Q: A phenylalanine sits in a loop just past the first helix of the target, a bacterial PilZ domain-containing protein. How does this minibinder meet it?

The target sequence is: MDLQEIKRKYFRINIKGNDAFSIKVNNVPHELIEIGDTGIGIKLTSEDIFYTVEDKLPIELKAENQVYNFQGKVVHITPTGPEDFLCGIEFINVDKDTQTKWMNFVQSSREKVFKEE

The starting binder is: SKRMTRRQMLKILERLGELVEHKRNYGTIDEEDIREVVRQLEEHNAPPEVIRAAKAIDRSGMTSLRKVYRIFLAVEKAYLARSPAEEAADEAAQ

A model of the two together, with the target as the first chain:
């Protein structure tokens, strides 16, 4: 397992139900479930299952008072319930400044989560 | 003795992740598992700054989850700082 797989598996930040976050994928609102350094997870229902692995989609992510625009690639779609799926999306072609700002934000969010334990 | 390789650091990072998973599943982290990570860092000759940080974190009053997280950050920094040339030299010395 490489470093990004470890961080994705063990150190993702669950933000389900956090009103400070919202996301549009291909200009369609989705429920954001988790964030990480290089990607996100969204909830899909059976009505959303038209996404497939390797799809490349524009992402508009609002986190607190910041807006991030990414290109995303679908890397997995995993059943999580009878009609629910977790869709993992990896950011691609991210410029260095955007990557730094996003990674700093994710790191700050991790510190808040782990500091309050 | 030989210094800690990138592969060995990655195994430590994975082990720390497993402790976070244990916390999620069972509600606790065994402090002895944190101490064992520190012993493994010493045994494999992790960078001195990592060993010093890990020992200070282990002895602190922070929560077990924060200890695991802070040790993860220290090891991750050292892992990312290792160049391909350094890694090749370290592997050849093993």
């Amino acid at each position: 397992m490489d470093l990004q797989e470890i961080k994705r598996k063990y150190f993702r930040i669950n933000i389900k139900g956090n009103d400070a976050f919202s996301i549009k994928v291909n200009n369609v609102p989705h429920e954001l479930i988790e964030i990480g350094d290089t990607g996100i997870g969204i909830k899909l229902t059976s009505e959303d299952i038209f996404y497939t692995v390797e799809d490349k989609l524009p992402i508009e992510l609002k986190a607190e008072n910041q807006v991030y625009n990414f290109q995303g690639k679908v890397v997995h779609i995993t059943p999580t319930g009878p009609e629910d799926f977790l869709c993992g999306i990896e950011f691609i072609n991210v410029d260095k400044d955007t990557q730094t700002k996003w990674m700093n934000f994710v790191q700050s969010s991790r510190e808040k989560v782990f500091k309050e334990e | 003795s030989k210094r800690m390789t990138r592969r060995q650091m990655l195994k430590i990072l994975e082990r720390l992740g497993e402790l976070v998973e244990h916390k999620r599943n069972y509600g606790t982290i065994d402090e002895e598992d944190i101490r064992e990570v520190v012993r493994q860092l010493e045994e494999h000759n992790a960078p001195p700054e990592v060993i010093r940080a890990a020992k200070a974190i282990d002895r602190s009053g922070m929560t077990s989850l924060r200890k695991v997280y802070r040790i993860f950050l220290a090891v991750e920094k050292a892992y990312l700082a290792r160049s391909p040339a350094e890694e090749a030299a370290d592997e050849a010395a093993q």

A: That residue is target F11, and the binder reaches it with V20 from helix 1 and Y69 and F72 from helix 4. The site also takes in target L3, I6, K7 and Y10, and a stretch near the C-terminus that includes E111, F114, K115 and E117. Every structure and binding outcome here is a computed prediction, not a measurement.

Q: Each swap is made in the binder and compared with the parent sequence, the best design so far. What does K23Y do?

A: Predicted affinity stays about level, so the parent sequence stands. K23, on helix 1, forms a salt bridge with target E117, while tyrosine finds no lasting partner. Binder R24 gains a hydrogen bond to the backbone of target R12. The salt bridge seems dispensable, or its loss is offset.

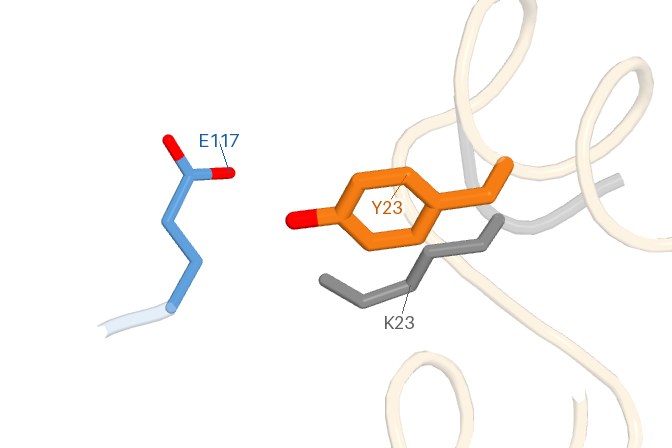
K23Y is shown near target E117, with the old side chain gray, the new one orange and target residues blue. Here and below, any dashes link polar atoms that lie close in one sampled model; only those that persist from model to model count as bonds in the text.

Q: What about L13A, also on helix 1?

A: Predicted affinity rises sharply, and this variant becomes the parent sequence. Leucine only grazes target L3 and I6, and alanine only grazes I6 and F11. The larger changes are nearby: binder E21 gains a salt bridge with target R12, binder R24 settles against R12, and binder F72 reaches target L3, while F72 and binder L10 leave I6. Removing bulk probably lets the helices seat differently.

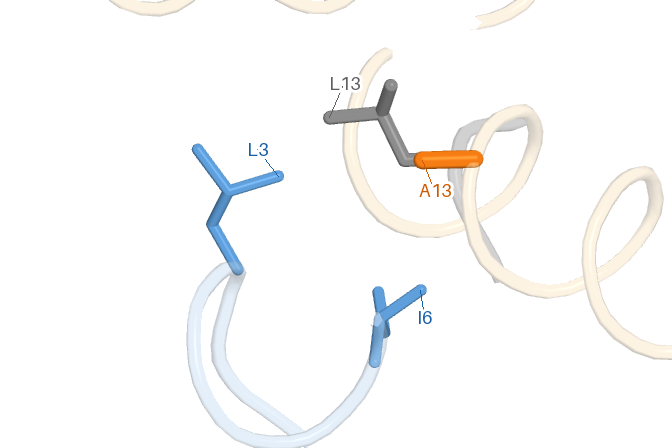
L13A is shown with target L3 and I6.

Q: How does L65R fare on helix 4?

A: The predicted effect is strongly negative, and the swap is dropped. Leucine lies against target F114. Arginine keeps that contact and adds hydrogen bonds to the backbone of target V113 and E116, while binder R24 leaves target R12. These contacts do not clearly account for the fall.

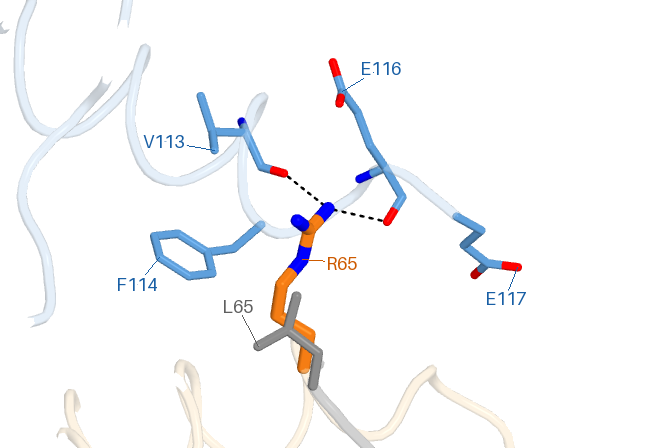
L65R is shown with target V113, F114, E116 and E117.

Q: And T63M, in the loop before that helix?

A: Predicted affinity falls, so threonine stays. T63 rests against target E117 and hydrogen bonds to it, whereas methionine has no hydroxyl and makes no stable contact. Binder E21 and R24 also lose their salt bridge and packing with target R12, though R24 gains a bond to its backbone. A small polar residue may suit this spot beside an acidic side chain.

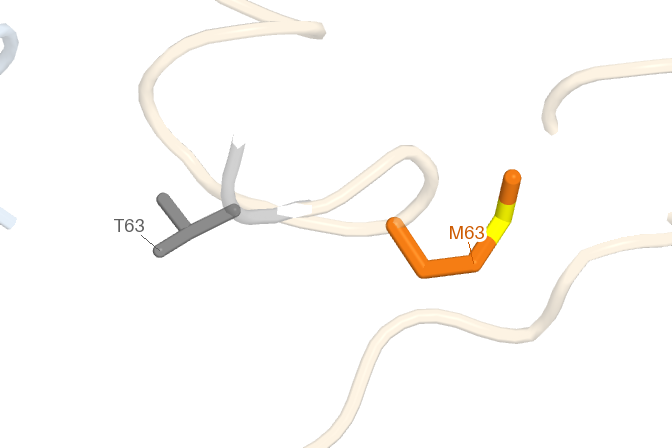
T63M is shown with the old binder laid onto the new pose and no target residue close enough to draw.

Q: What happens with E49S?

A: The predicted effect is neutral, and the parent sequence is unchanged. Position 49 is on helix 3, where neither glutamate nor serine engages the target, which likely explains the indifference.

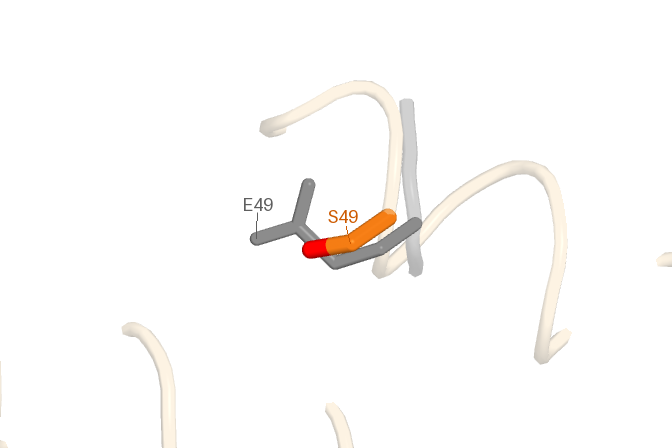
E49S is shown with no target residue close enough to draw.

Q: What does E14D do on helix 1?

A: Predicted affinity falls steeply, so E14 is kept. Glutamate leans on target I6. Aspartate does too, and adds a hydrogen bond to target Y10, while binder R24 slips off target R12. Aspartate is a carbon shorter and less favorable in helices, so it may bring its charge too near the nonpolar I6 or unsettle helix 1.

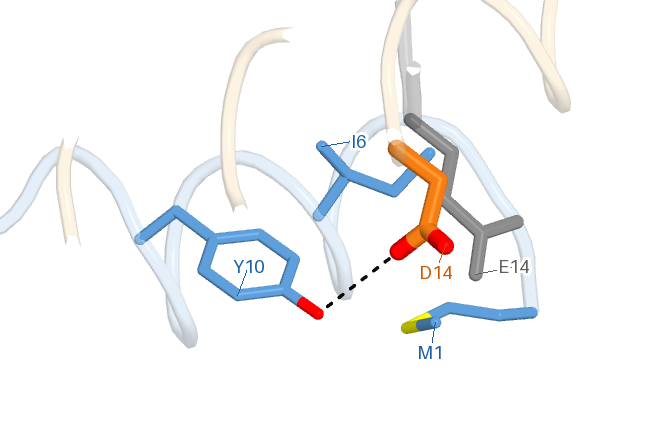
E14D is shown with target M1, I6 and Y10.

Q: What about R66Y on helix 4?

A: The predicted effect is strongly positive, and the parent sequence now carries L13A/R66Y. Arginine lies along target K115. Tyrosine keeps that contact and also rests against target E111 and hydrogen bonds to it. A neutral ring plausibly suits both neighbors: it covers their carbon chains, offers a hydroxyl to the glutamate and puts no positive charge beside the lysine.

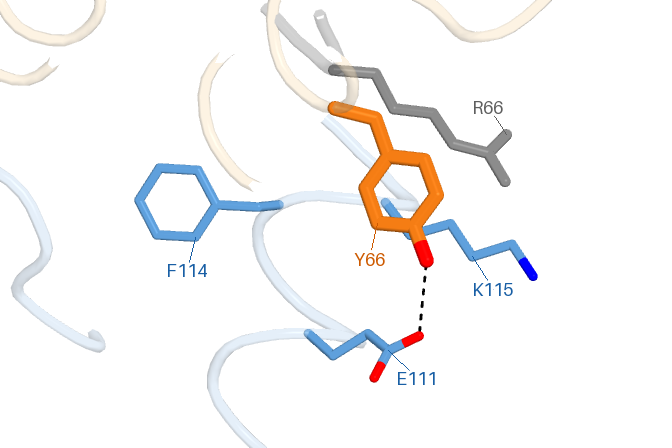
R66Y is shown with target E111, F114 and K115.

Q: And Y66K at that same position?

A: Predicted affinity falls by a wide margin, and tyrosine stays. Lysine touches target K115 and bonds to its backbone, but gives up the packing and hydrogen bond with target E111. Elsewhere, binder Y69 gains a hydrogen bond to target Q107, and binder R24 leaves target R12. Both lysine and arginine miss E111 and place like charge near K115, which may be why both trail tyrosine.

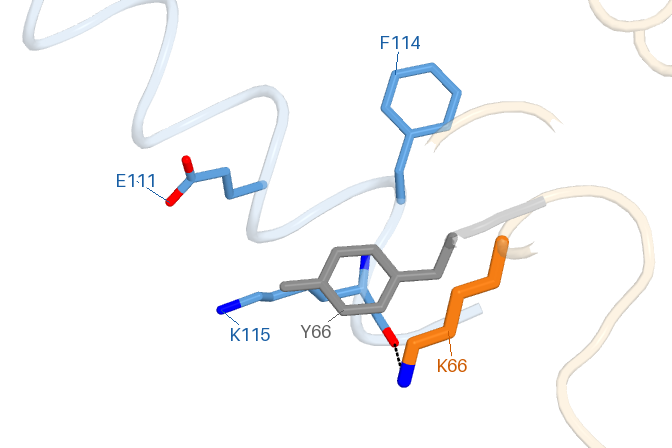
Y66K is shown with target E111, F114 and K115.

Q: How does G17Q turn out on helix 1?

A: This variant has a large negative predicted effect and is set aside. Glycine just brushes target Y10 and F11, while glutamine presses on target I6 and Y10. Some contacts appear elsewhere, including binder Y66 with target F114, but binder V20 loses F114, and binder E21 and R24 lose their salt bridge and packing with target R12. The added side chain may act as a wedge where the helix needs to come close.

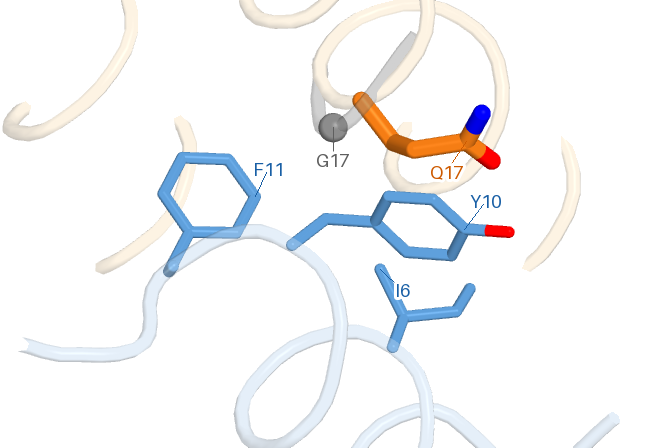
G17Q is shown with target I6, Y10 and F11.

Q: What does A13G do?

A: Predicted affinity falls, so alanine remains. Its light contact with target I6 and F11 becomes an equally light one with L3 and I6. Binder V68 and E76 gain packing with target F11 and K7 respectively, while binder L80 loses target L3. Alanine may be small enough to fit while supporting the helix better than flexible glycine.

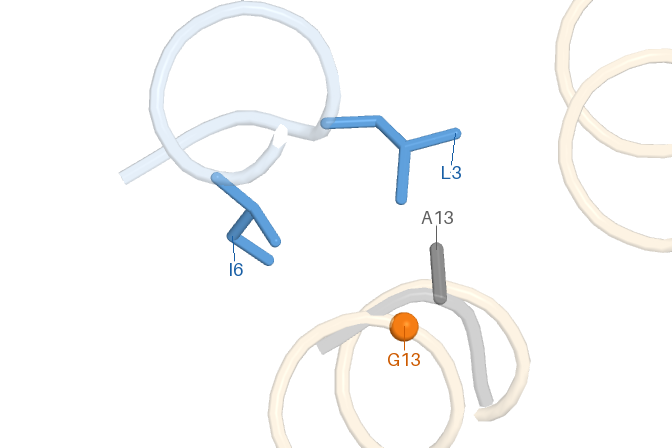
A13G is shown with target L3 and I6.

Q: And E14K?

A: Predicted affinity hardly moves, and the parent sequence keeps E14. Lysine lies against target I6 as glutamate does, and also reaches target M1. Since reversing the charge is tolerated and shortening to aspartate is not, length and helix preference seem to matter more here than charge.

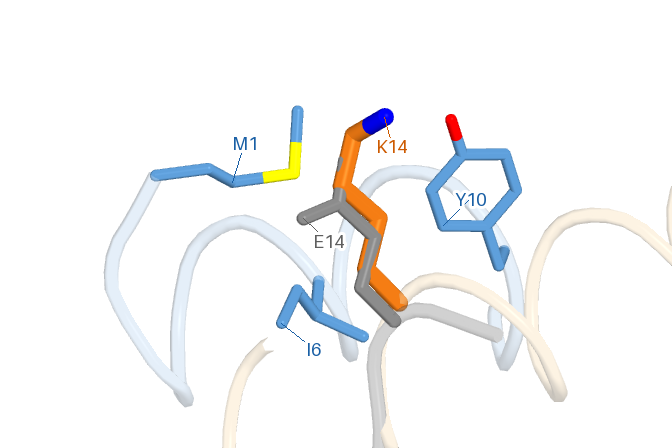
E14K is shown with target M1, I6 and Y10.

Q: What comes of A13R?

A: The predicted effect is heavily negative, and A13 stays. Where alanine skims target I6 and F11, arginine leans on target L3. Binder L10, E14 and R24 lose their packing with target L3, I6 and R12 respectively, although binder F72 regains I6. Like the original leucine, arginine appears too bulky for this space.

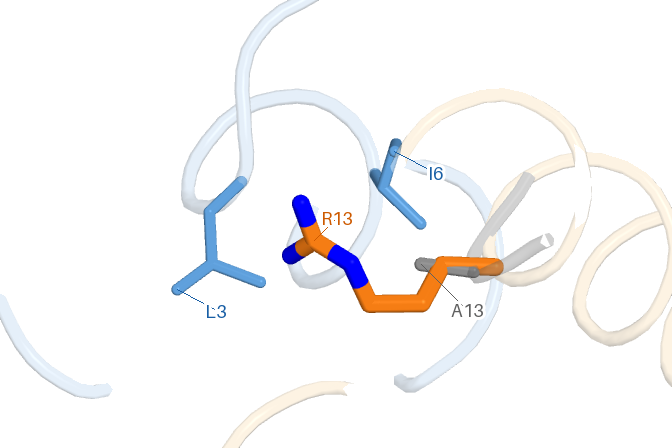
A13R is shown with target L3 and I6.

Q: What does L65R do now that the parent sequence has Y66?

A: This time the predicted effect is negligible, and leucine is retained. Both side chains lie against target F114 and E117. Arginine adds a salt bridge with E117 and a hydrogen bond to the backbone of target V113, and binder Y66 gains contact with F114. The new salt bridge or the neighboring tyrosine may offset the earlier cost, so the same swap can behave differently in a different background.

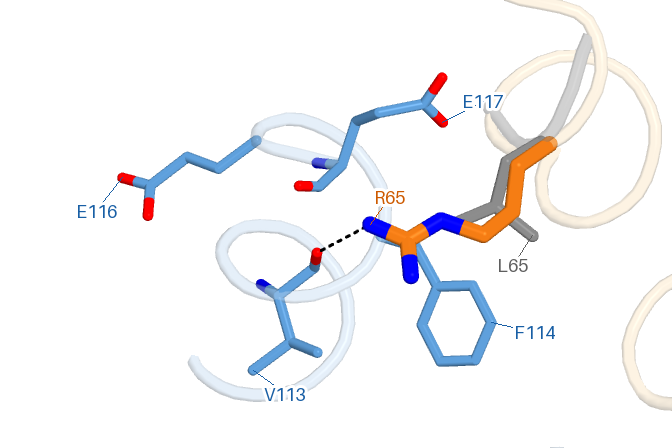
L65R is shown with target V113, F114, E116 and E117.

Q: How about G17A?

A: Predicted affinity falls, and glycine is kept. Alanine sits against target Y10, which glycine only brushes. Binder L10 and E76 gain packing with target I6 and K7, but binder L80 loses target L3, and the E21 salt bridge and R24 packing with target R12 disappear. Alanine usually favors a helix, so the likelier problem is space, with a methyl group causing a milder version of glutamine's crowding.

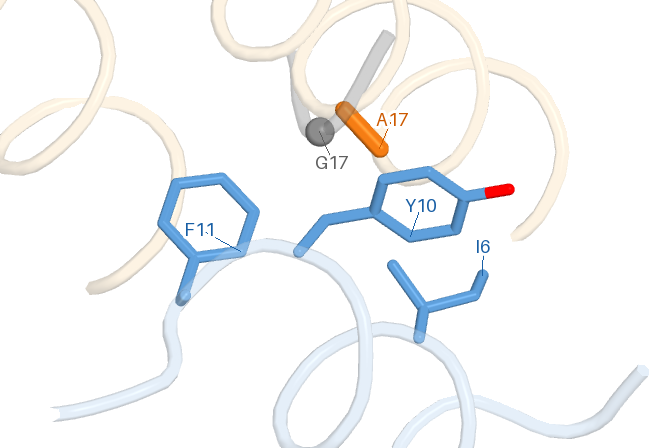
G17A is shown with target I6, Y10 and F11.

Q: What does R24Q do on helix 1?

A: Predicted affinity is essentially unchanged, so the parent sequence stands. Arginine bonds to the backbone of target Y10 and lies against target R12, close to its like charge. Glutamine makes no persistent contact, and binder E21 loses its salt bridge with R12. Relief of repulsion may balance those losses. This also cautions against explaining other variants by their R12 contacts alone.

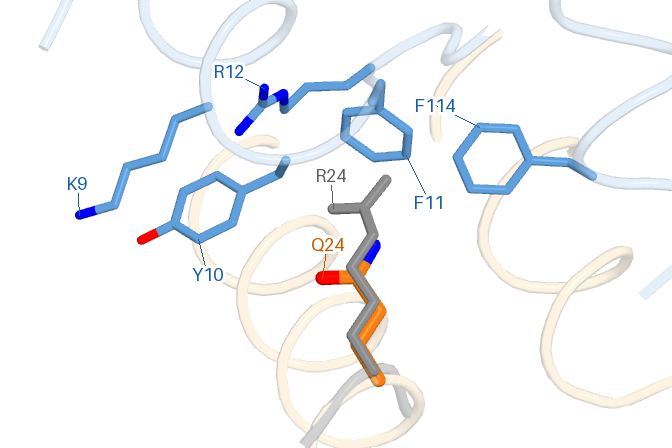
R24Q is shown with target K9, Y10, F11, R12 and F114.

Q: And Y79V on helix 4?

A: The predicted effect is close to nil, and Y79 stays. Tyrosine and valine both rest against target L3, and binder E14 picks up target M1. A smaller nonpolar side chain apparently covers L3 well enough.

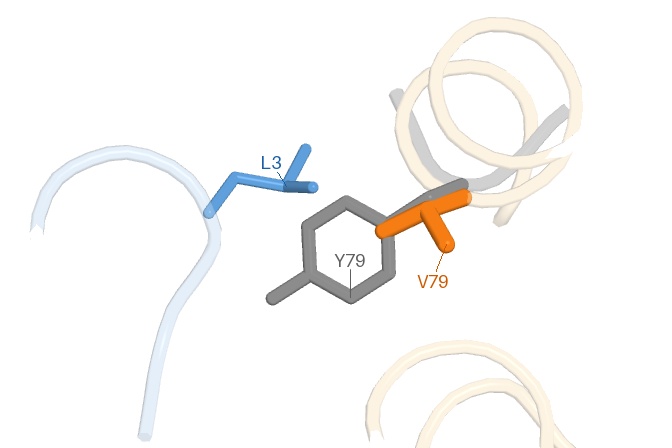
Y79V is shown with target L3.

Q: Which design comes out best overall?

A: It is L13A/R66Y, with a confidently modelled interface and a predicted affinity far above that of the start.

Its sequence is: SKRMTRRQMLKIAERLGELVEHKRNYGTIDEEDIREVVRQLEEHNAPPEVIRAAKAIDRSGMTSLYKVYRIFLAVEKAYLARSPAEEAADEAAQ

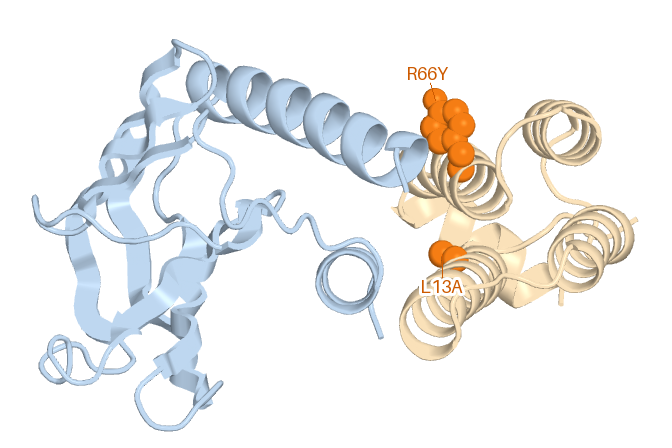
The whole final complex is shown with the target pale blue, the binder pale orange and the side chains that differ from the start as orange spheres.

Q: What does this target want from a binder?

A: The predictions favor nonpolar and aromatic cover from two helices. Binder V20, Y69 and F72 surround target F11, binder V20, L65 and Y69 meet target F114, and binder L10, F72, Y79 and L80 gather around target L3. Binder E21 and E76 add salt bridges with target R12 and K7. Many of these positions are never varied, so their roles rest on the modelled structure alone.

The firmer preferences are alanine at binder position 13, glycine at 17, a long side chain of either charge at 14, threonine over methionine at 63, and tyrosine at 66 to span target E111 and K115. Positions 23, 24, 49 and 79 tolerate the swaps tried. The predictions argue against bulk at 13 or 17, glycine at 13, aspartate at 14 and positive charge at 66, while arginine at 65 is neutral at best. An added hydrogen bond or salt bridge does not by itself mean higher predicted affinity.